A binder at this site on a Deinococcus RimJ/RimL family protein N-acetyltransferase must suit a chemically mixed surface, where leucines and prolines lie among acidic, basic and polar side chains. Covering the nonpolar groups can pay, but any charge buried along the way needs a partner. The binder here is a nanobody (VHH), and both chains are numbered sequentially. Nothing was measured: all structures and outcomes below come from computational prediction.

Target sequence: MRPAGGWDPNPPLQTARLRLEPQRAGHAGAMQAVLADPRVHAFLPSSPPDVEALRERFARLESRRSPDGREGWLNWVVFPRLDGPALGTVQATVRPVAAEADLAYVFAPHAWGQGYGTEAVGALLSFLAGRWGVREAVAQVDTRNHASIRLLTRLGFRQTGFTPHADTFRGEGSDEFTFRLLLAAPRADGQAFR

Starting nanobody: QVQLVESGGGLVQAGGSLRLSCAASGSIFSSSNMGWYRQAPGKQRELVAAINSEGITYYADSVKGRFTISRDNAKNTVYLQMNSLKPGDTAVYYCNLRYYDYPALNQYWGQGTQVTVSS

Modelled complex:
Amino acid sequence: MRPAGGWDPNPPLQTARLRLEPQRAGHAGAMQAVLADPRVHAFLPSSPPDVEALRERFARLESRRSPDGREGWLNWVVFPRLDGPALGTVQATVRPVAAEADLAYVFAPHAWGQGYGTEAVGALLSFLAGRWGVREAVAQVDTRNHASIRLLTRLGFRQTGFTPHADTFRGEGSDEFTFRLLLAAPRADGQAFR
Amino acid sequence: QVQLVESGGGLVQAGGSLRLSCAASGSIFSSSNMGWYRQAPGKQRELVAAINSEGITYYADSVKGRFTISRDNAKNTVYLQMNSLKPGDTAVYYCNLRYYDYPALNQYWGQGTQVTVSS
Repeated sequence: MRPAGGWDPNPPLQTARLRLEPQRAGHAGAMQAVLADPRVHAFLPSSPPDVEALRERFARLESRRSPDGREGWLNWVVFPRLDGPALGTVQATVRPVAAEADLAYVFAPHAWGQGYGTEAVGALLSFLAGRWGVREAVAQVDTRNHASIRLLTRLGFRQTGFTPHADTFRGEGSDEFTFRLLLAAPRADGQAFR
Repeated sequence: QVQLVESGGGLVQAGGSLRLSCAASGSIFSSSNMGWYRQAPGKQRELVAAINSEGITYYADSVKGRFTISRDNAKNTVYLQMNSLKPGDTAVYYCNLRYYDYPALNQYWGQGTQVTVSS
């Protein structure tokens, strides 16, 4: 049994330029603004959402776990450390028994090309390896999404799979690469890991 | 959580037919994209057929015209009708569920069912 208040599965995270706030219902407006631009959906089967639908979904995700409790469902909204609009979101679906996490992320067009995605996902990976004991991270990306492929490559992911026509949306097929990264095991003594 | 259970595999003579079924637990089936993948020993897992939540289908070239994917949302079940089977179709067949719940794409896999096509 875990002590009350002793372990936060989805805590605030911080980097040199970013703060990652645990996603909550109150972020719906900020994230609707990010998702309103159709360019963020170019390689996803999604469209700009209704803000009330986002608020309801974010409220449900505040539990930070799947309904059966077996997965961690972790979500952050990414902001600059100084004042500014939301830059995007990063997410992990953690399967602790398998020591695996699936990653997802979306960034606003005004945040592209500045290394923010690499910085935010890097912080997420360090957190997952340390606090969740994740040993392997997985991401799937449309083969045309070169920015995402570069982000994953910079973080040390390797392509381990290819799925032609993994999805169909807006009248087009989507081919996908699967990328994987092995993460260092956490040290038993609580020292730095790698 | 979604649990996927495949059935309908087995041994069949070349030229024969099999129908695979995959039953999904949980409430997200009707909004999910479903797929069948296969993996032969020593090979990478490959997509065979897919059907999205709107009923739009895709087939790998190697099975097009021989295999038909379909879904029954009332039964939370996806099917793969496999006709004119060839020895090269021998593989473990896996059911896949893809569910896009912004911002995540979630995937679930069944444990697989063996299809063996004898020459």

Mutations are always in the nanobody. Each design is compared with the parent, the best sequence up to that point.

## Design 1: Y58L

Y58, in CDR2, lies against target H165. With leucine there, predicted binding is weaker, and no reliable complex emerges. Leucine may lack the flat face that a ring offers histidine.

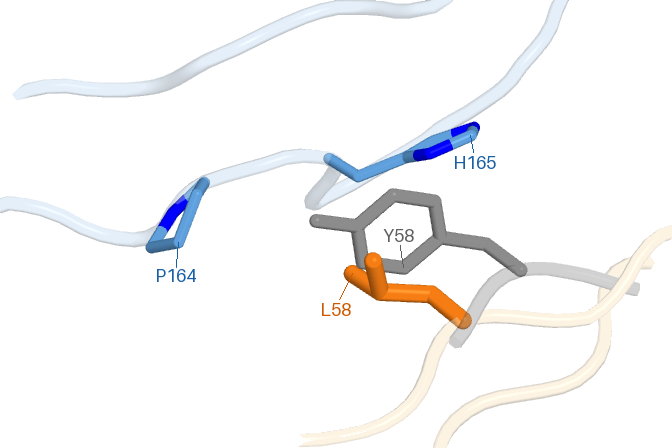
Y58L beside target P164 and H165, with the old side chain gray, the new one orange and target residues blue. Here and below, any dashes link polar atoms that lie close in one sampled model; some don't hold up in repeat predictions, and the text doesn't count them.

## Design 2: Y100D

In CDR3, Y100 covers target L44, P45 and S46 and hydrogen-bonds to the serine. The aspartate variant ranks lower and cannot be placed with confidence. A short, charged side chain is probably a poor cover for this largely nonpolar loop.

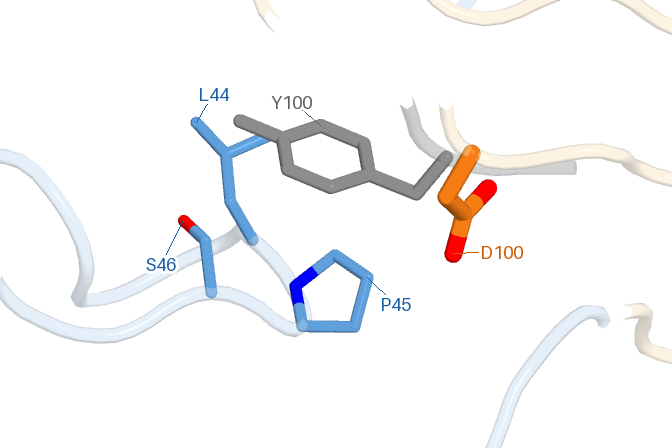
Y100D, overlaid on the parent's pose, with target L44, P45 and S46.

## Design 3: A104S/L105H

Both CDR3 residues make only glancing contact, A104 with target Q91 and the target's own A104, and L105 with target Q140 and E176. Predicted affinity is lower, and the binding mode becomes uncertain. Both mutations add polarity, but such light contacts do not explain the loss, and neither can be singled out.

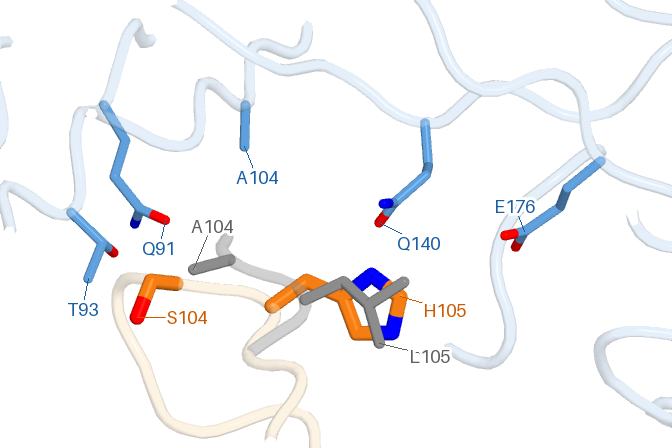
A104S/L105H, overlaid on the parent's pose, near target Q91, A104, Q140 and E176.

## Design 4: N33S/Y58W

N33, in CDR1, hydrogen-bonds to target D167, while Y58 meets target H165. This design ranks higher and becomes the parent. S33 keeps the hydrogen bond and W58 stays against the histidine. Elsewhere, nanobody R98 gains a salt bridge to target D167, and nanobody Y102 reaches target P49. The broader ring or the shorter hydrogen-bond donor may improve the fit, but their contributions cannot be separated.

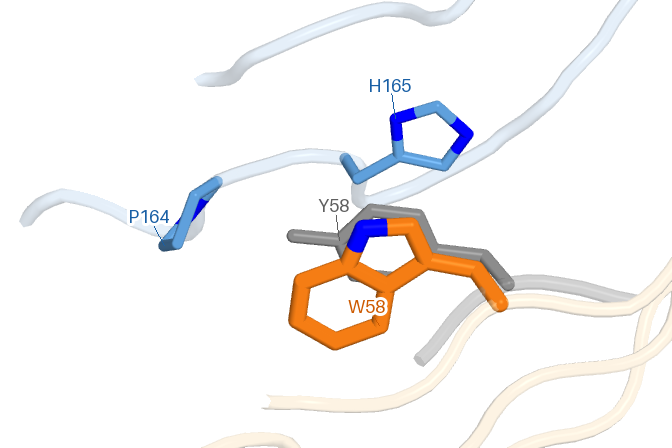
Y58W next to target P164 and H165.

## Design 5: A104L

In the new parent, nanobody A104 touches target A104. Leucine leaves predicted binding about the same and is not kept. It extends to target Q91 and Y105 as well, but nanobody Y102 loses its packing against target R57, which may offset the gain.

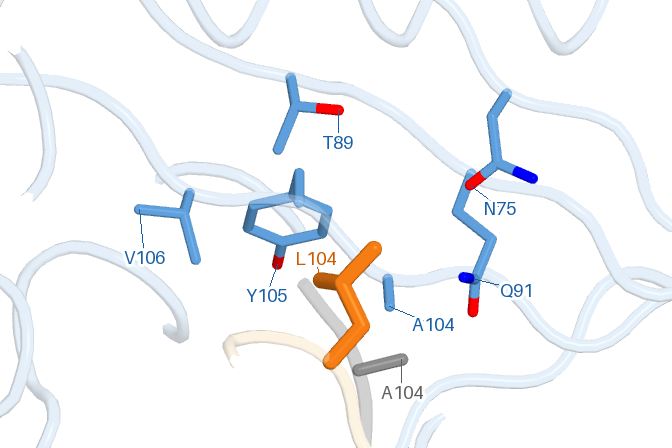
A104L with target Q91, A104 and Y105.

## Design 6: Y102T

Y102, in CDR3, sits among target L35, P49, L54 and R57. It hydrogen-bonds to the backbone of target S47 and, through its own backbone, to R57. Threonine makes little difference to the ranking, so the parent stands. T102 retains only the L54 contact, but hydrogen bonds appear from nanobody Y100 to target D167 and from nanobody Q107 to target E176. These may compensate, so a residue with many contacts need not be indispensable.

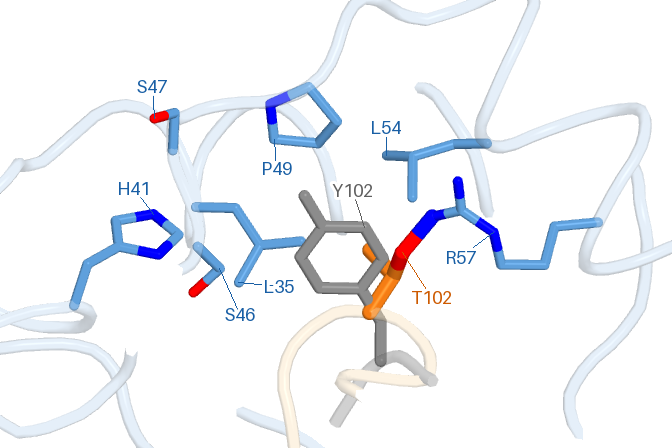
Y102T among target L35, S47, P49, L54 and R57.

## Design 7: Y100H

The parent's Y100 rests on target L44 and S46. Histidine gives weaker predicted binding. It touches target P45 instead, while nanobody Y102 shifts from target P49, L54 and R57 toward L44, and nanobody Q1 meets target D68. The smaller, more polar ring seems unable to hold CDR3 in the same arrangement.

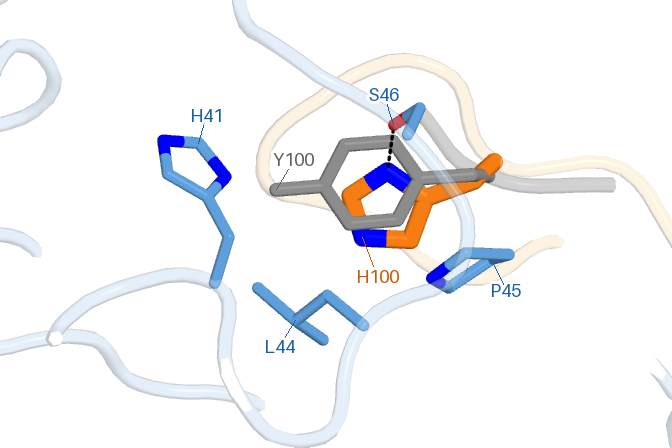
Y100H alongside target L44, P45 and S46.

## Design 8: R98S

R98, in CDR3, forms salt bridges with target D167 and E176, lies along target A166 and hydrogen-bonds to its backbone. Predicted affinity is far lower with serine, and no dependable pose is found. Serine has neither the reach nor the charge to pair with these carboxylates, which likely explains the loss.

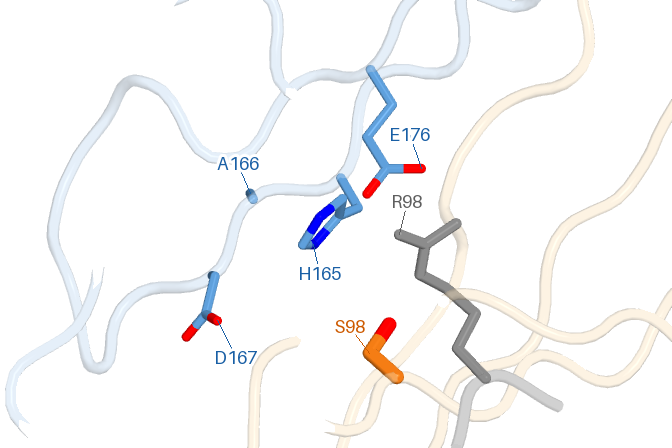
R98S with target A166, D167 and E176.

## Design 9: N52L/Y100Q

N52, in CDR2, hydrogen-bonds to the backbone of target T168, and Y100 contacts target L44 and S46. The double mutant ranks far lower, with no well-defined complex. Losing the ring at position 100 is a plausible cause given the earlier substitutions there, although L52 may also contribute.

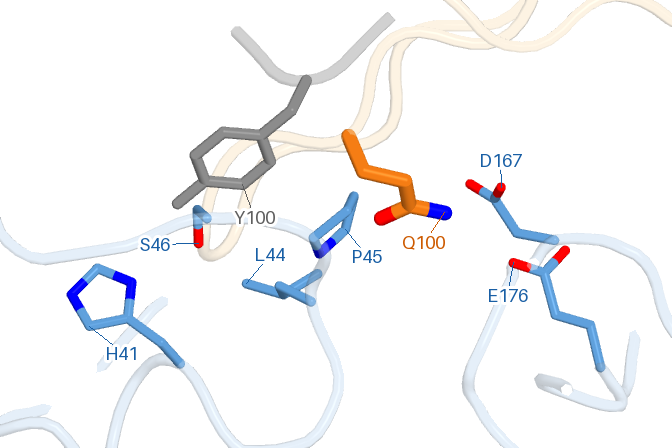
Y100Q, overlaid on the parent's pose, near target L44, P45 and S46.

## Design 10: Y100R

Arginine replaces the tyrosine that covers target L44 and S46. Predicted binding is far weaker, and the nanobody's placement is unresolved. Acidic target residues lie nearby, yet a positive charge does not help. The position appears to need tyrosine's broad, uncharged ring.

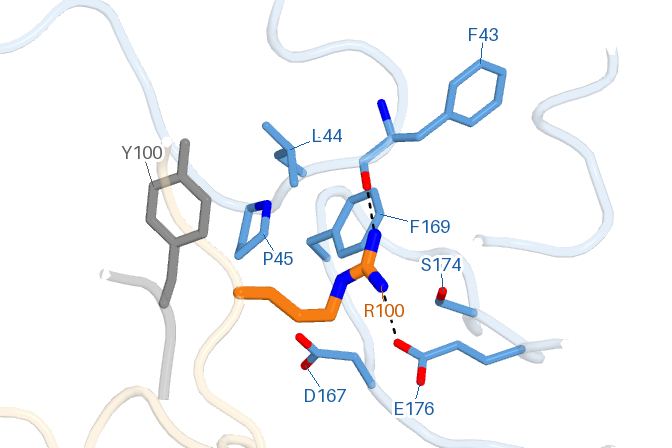
Y100R with target L44, P45, D167 and E176.

## Design 11: W58T

W58 lies against target H165. The threonine variant ranks below the parent. T58 still touches the histidine, and nanobody Q3 picks up target D68, but a small side chain presumably covers H165 less well. Together with Y58L, this suggests a preference for a large aromatic residue.

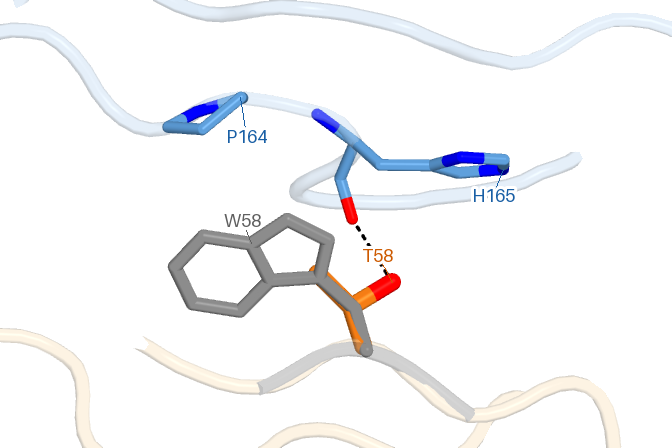
W58T by target P164 and H165, with the parent overlaid on the new pose.

## Design 12: P103I

P103, in CDR3, contacts T89, Q91, A104 and V106 on the target's strands. With isoleucine, predicted affinity is far higher, and this design becomes the parent. I103 keeps V106 and reaches target L44. Nanobody Y102 takes over the contact with target S46 from Y100, nanobody Q1 meets target D68, and nanobody Q107 loses its hydrogen bond to target Q140. A branched hydrocarbon probably fits better between L44 and V106, and removing proline may also let the loop adjust.

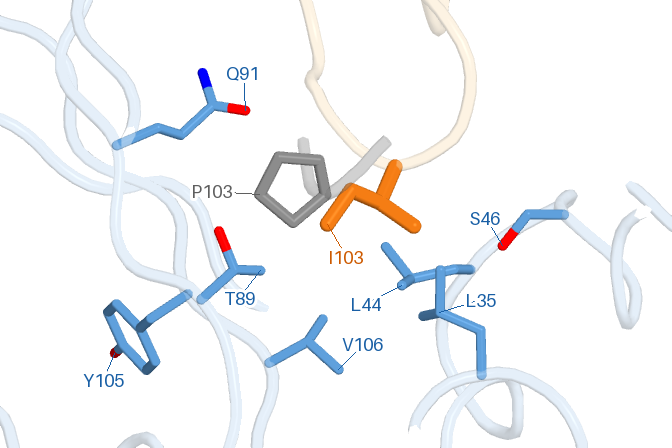
P103I among target L44, T89, Q91 and V106.

## Design 13: R98Y/Y102F

R98 engages target A166, D167 and E176. Y102 touches target L35, S46, P49 and R57 and hydrogen-bonds to the S47 backbone. Together the mutations make predicted binding far weaker and leave no credible pose. Loss of the arginine is the likelier cause, since R98S alone was damaging and an earlier parent tolerated Y102T, but the missing hydroxyl is not tested alone.

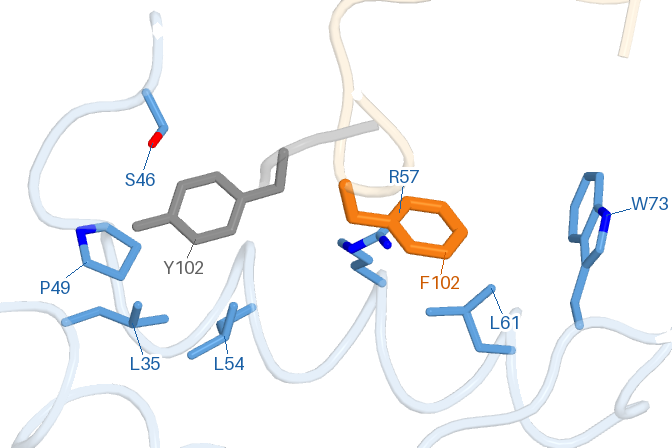
Y102F, overlaid on the parent's pose, with target L35, S46, P49 and R57.

## Design 14: D101E

D101, in CDR3, forms a salt bridge and a backbone hydrogen bond with target R57. Predicted affinity is essentially unchanged by glutamate, which is not carried forward. E101 keeps the salt bridge without the backbone bond, and nanobody N106 gains a hydrogen bond to target T93. The flexible arginine can apparently pair with either acid.

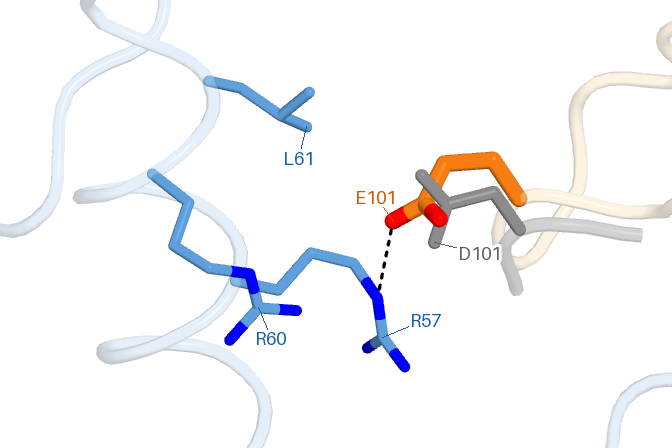
D101E facing target R57.

## Design 15: N52A

The N52 hydrogen bond goes to the backbone of target T168. Alanine makes predicted binding stronger, and this design becomes the parent. A52 sits against T168 through nonpolar contact. The hydrogen bond may not have repaid the cost of stripping water from asparagine, a cost that a methyl group avoids.

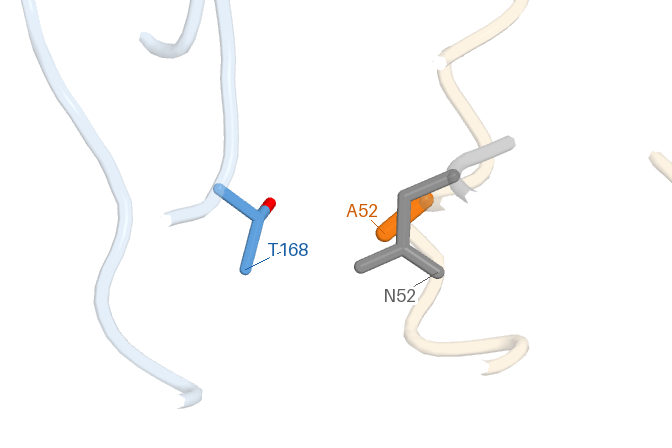
N52A against target T168.

## Design 16: R98A/A104G

R98 holds target A166, D167 and E176, whereas nanobody A104 only grazes target Q91 and A104. The design ranks far lower, and no trustworthy complex results. Removing the salt bridges probably dominates, although glycine could also loosen CDR3.

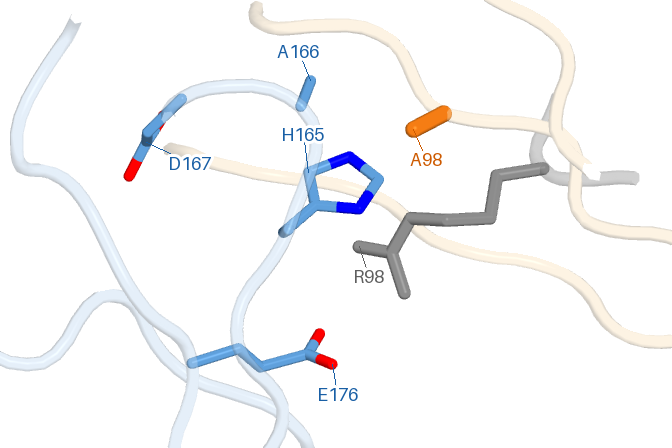
R98A near target A166, D167 and E176.

## Design 17: R98N/D101N

R98 pairs with target D167 and E176, and D101 with target R57. With asparagine at both positions, predicted affinity is far lower and the pose is undetermined. Neutral amides cannot replace the ion pairs, which is the likely reason. Since R98S alone had a similar effect, this says little about D101.

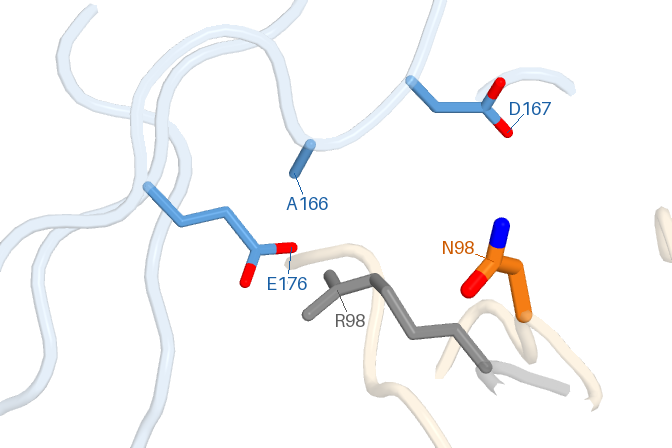
R98N with target A166, D167 and E176.

## What the target favors

The best sequence is design 15, which carries N33S/N52A/Y58W/P103I. It ranks far higher than the starting nanobody, and its interface is predicted with confidence.

Final nanobody: QVQLVESGGGLVQAGGSLRLSCAASGSIFSSSSMGWYRQAPGKQRELVAAIASEGITWYADSVKGRFTISRDNAKNTVYLQMNSLKPGDTAVYYCNLRYYDYIALNQYWGQGTQVTVSS

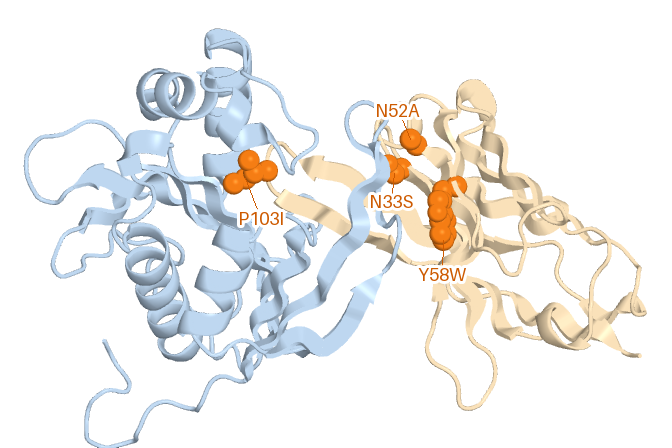
The final complex, with the target pale blue, the nanobody pale orange and side chains that differ from the start as orange spheres.

The predictions favor an interface built mainly on CDR3. They call for arginine at 98 to pair with target D167 and E176, and tyrosine at 100 to cover target L44, P45 and F169. Isoleucine is preferred to proline at 103, where it finally contacts target L44, Q91, A104, Y105 and V106. Either acid at 101 serves target R57. Threonine at 102 and leucine at 104 are tolerated without benefit, though both were tested before P103I.

In CDR2, the predictions favor a large aromatic residue at 58 against target P164 and H165, and a small nonpolar one at 52 against target T168. In CDR1, serine at 33 maintains the hydrogen bond to target D167, but its own benefit is unproven.

The changes to avoid are replacing R98, putting a charged or smaller polar residue at 100, and giving up the ring at 58. Making 104 and 105 polar together is also disfavored.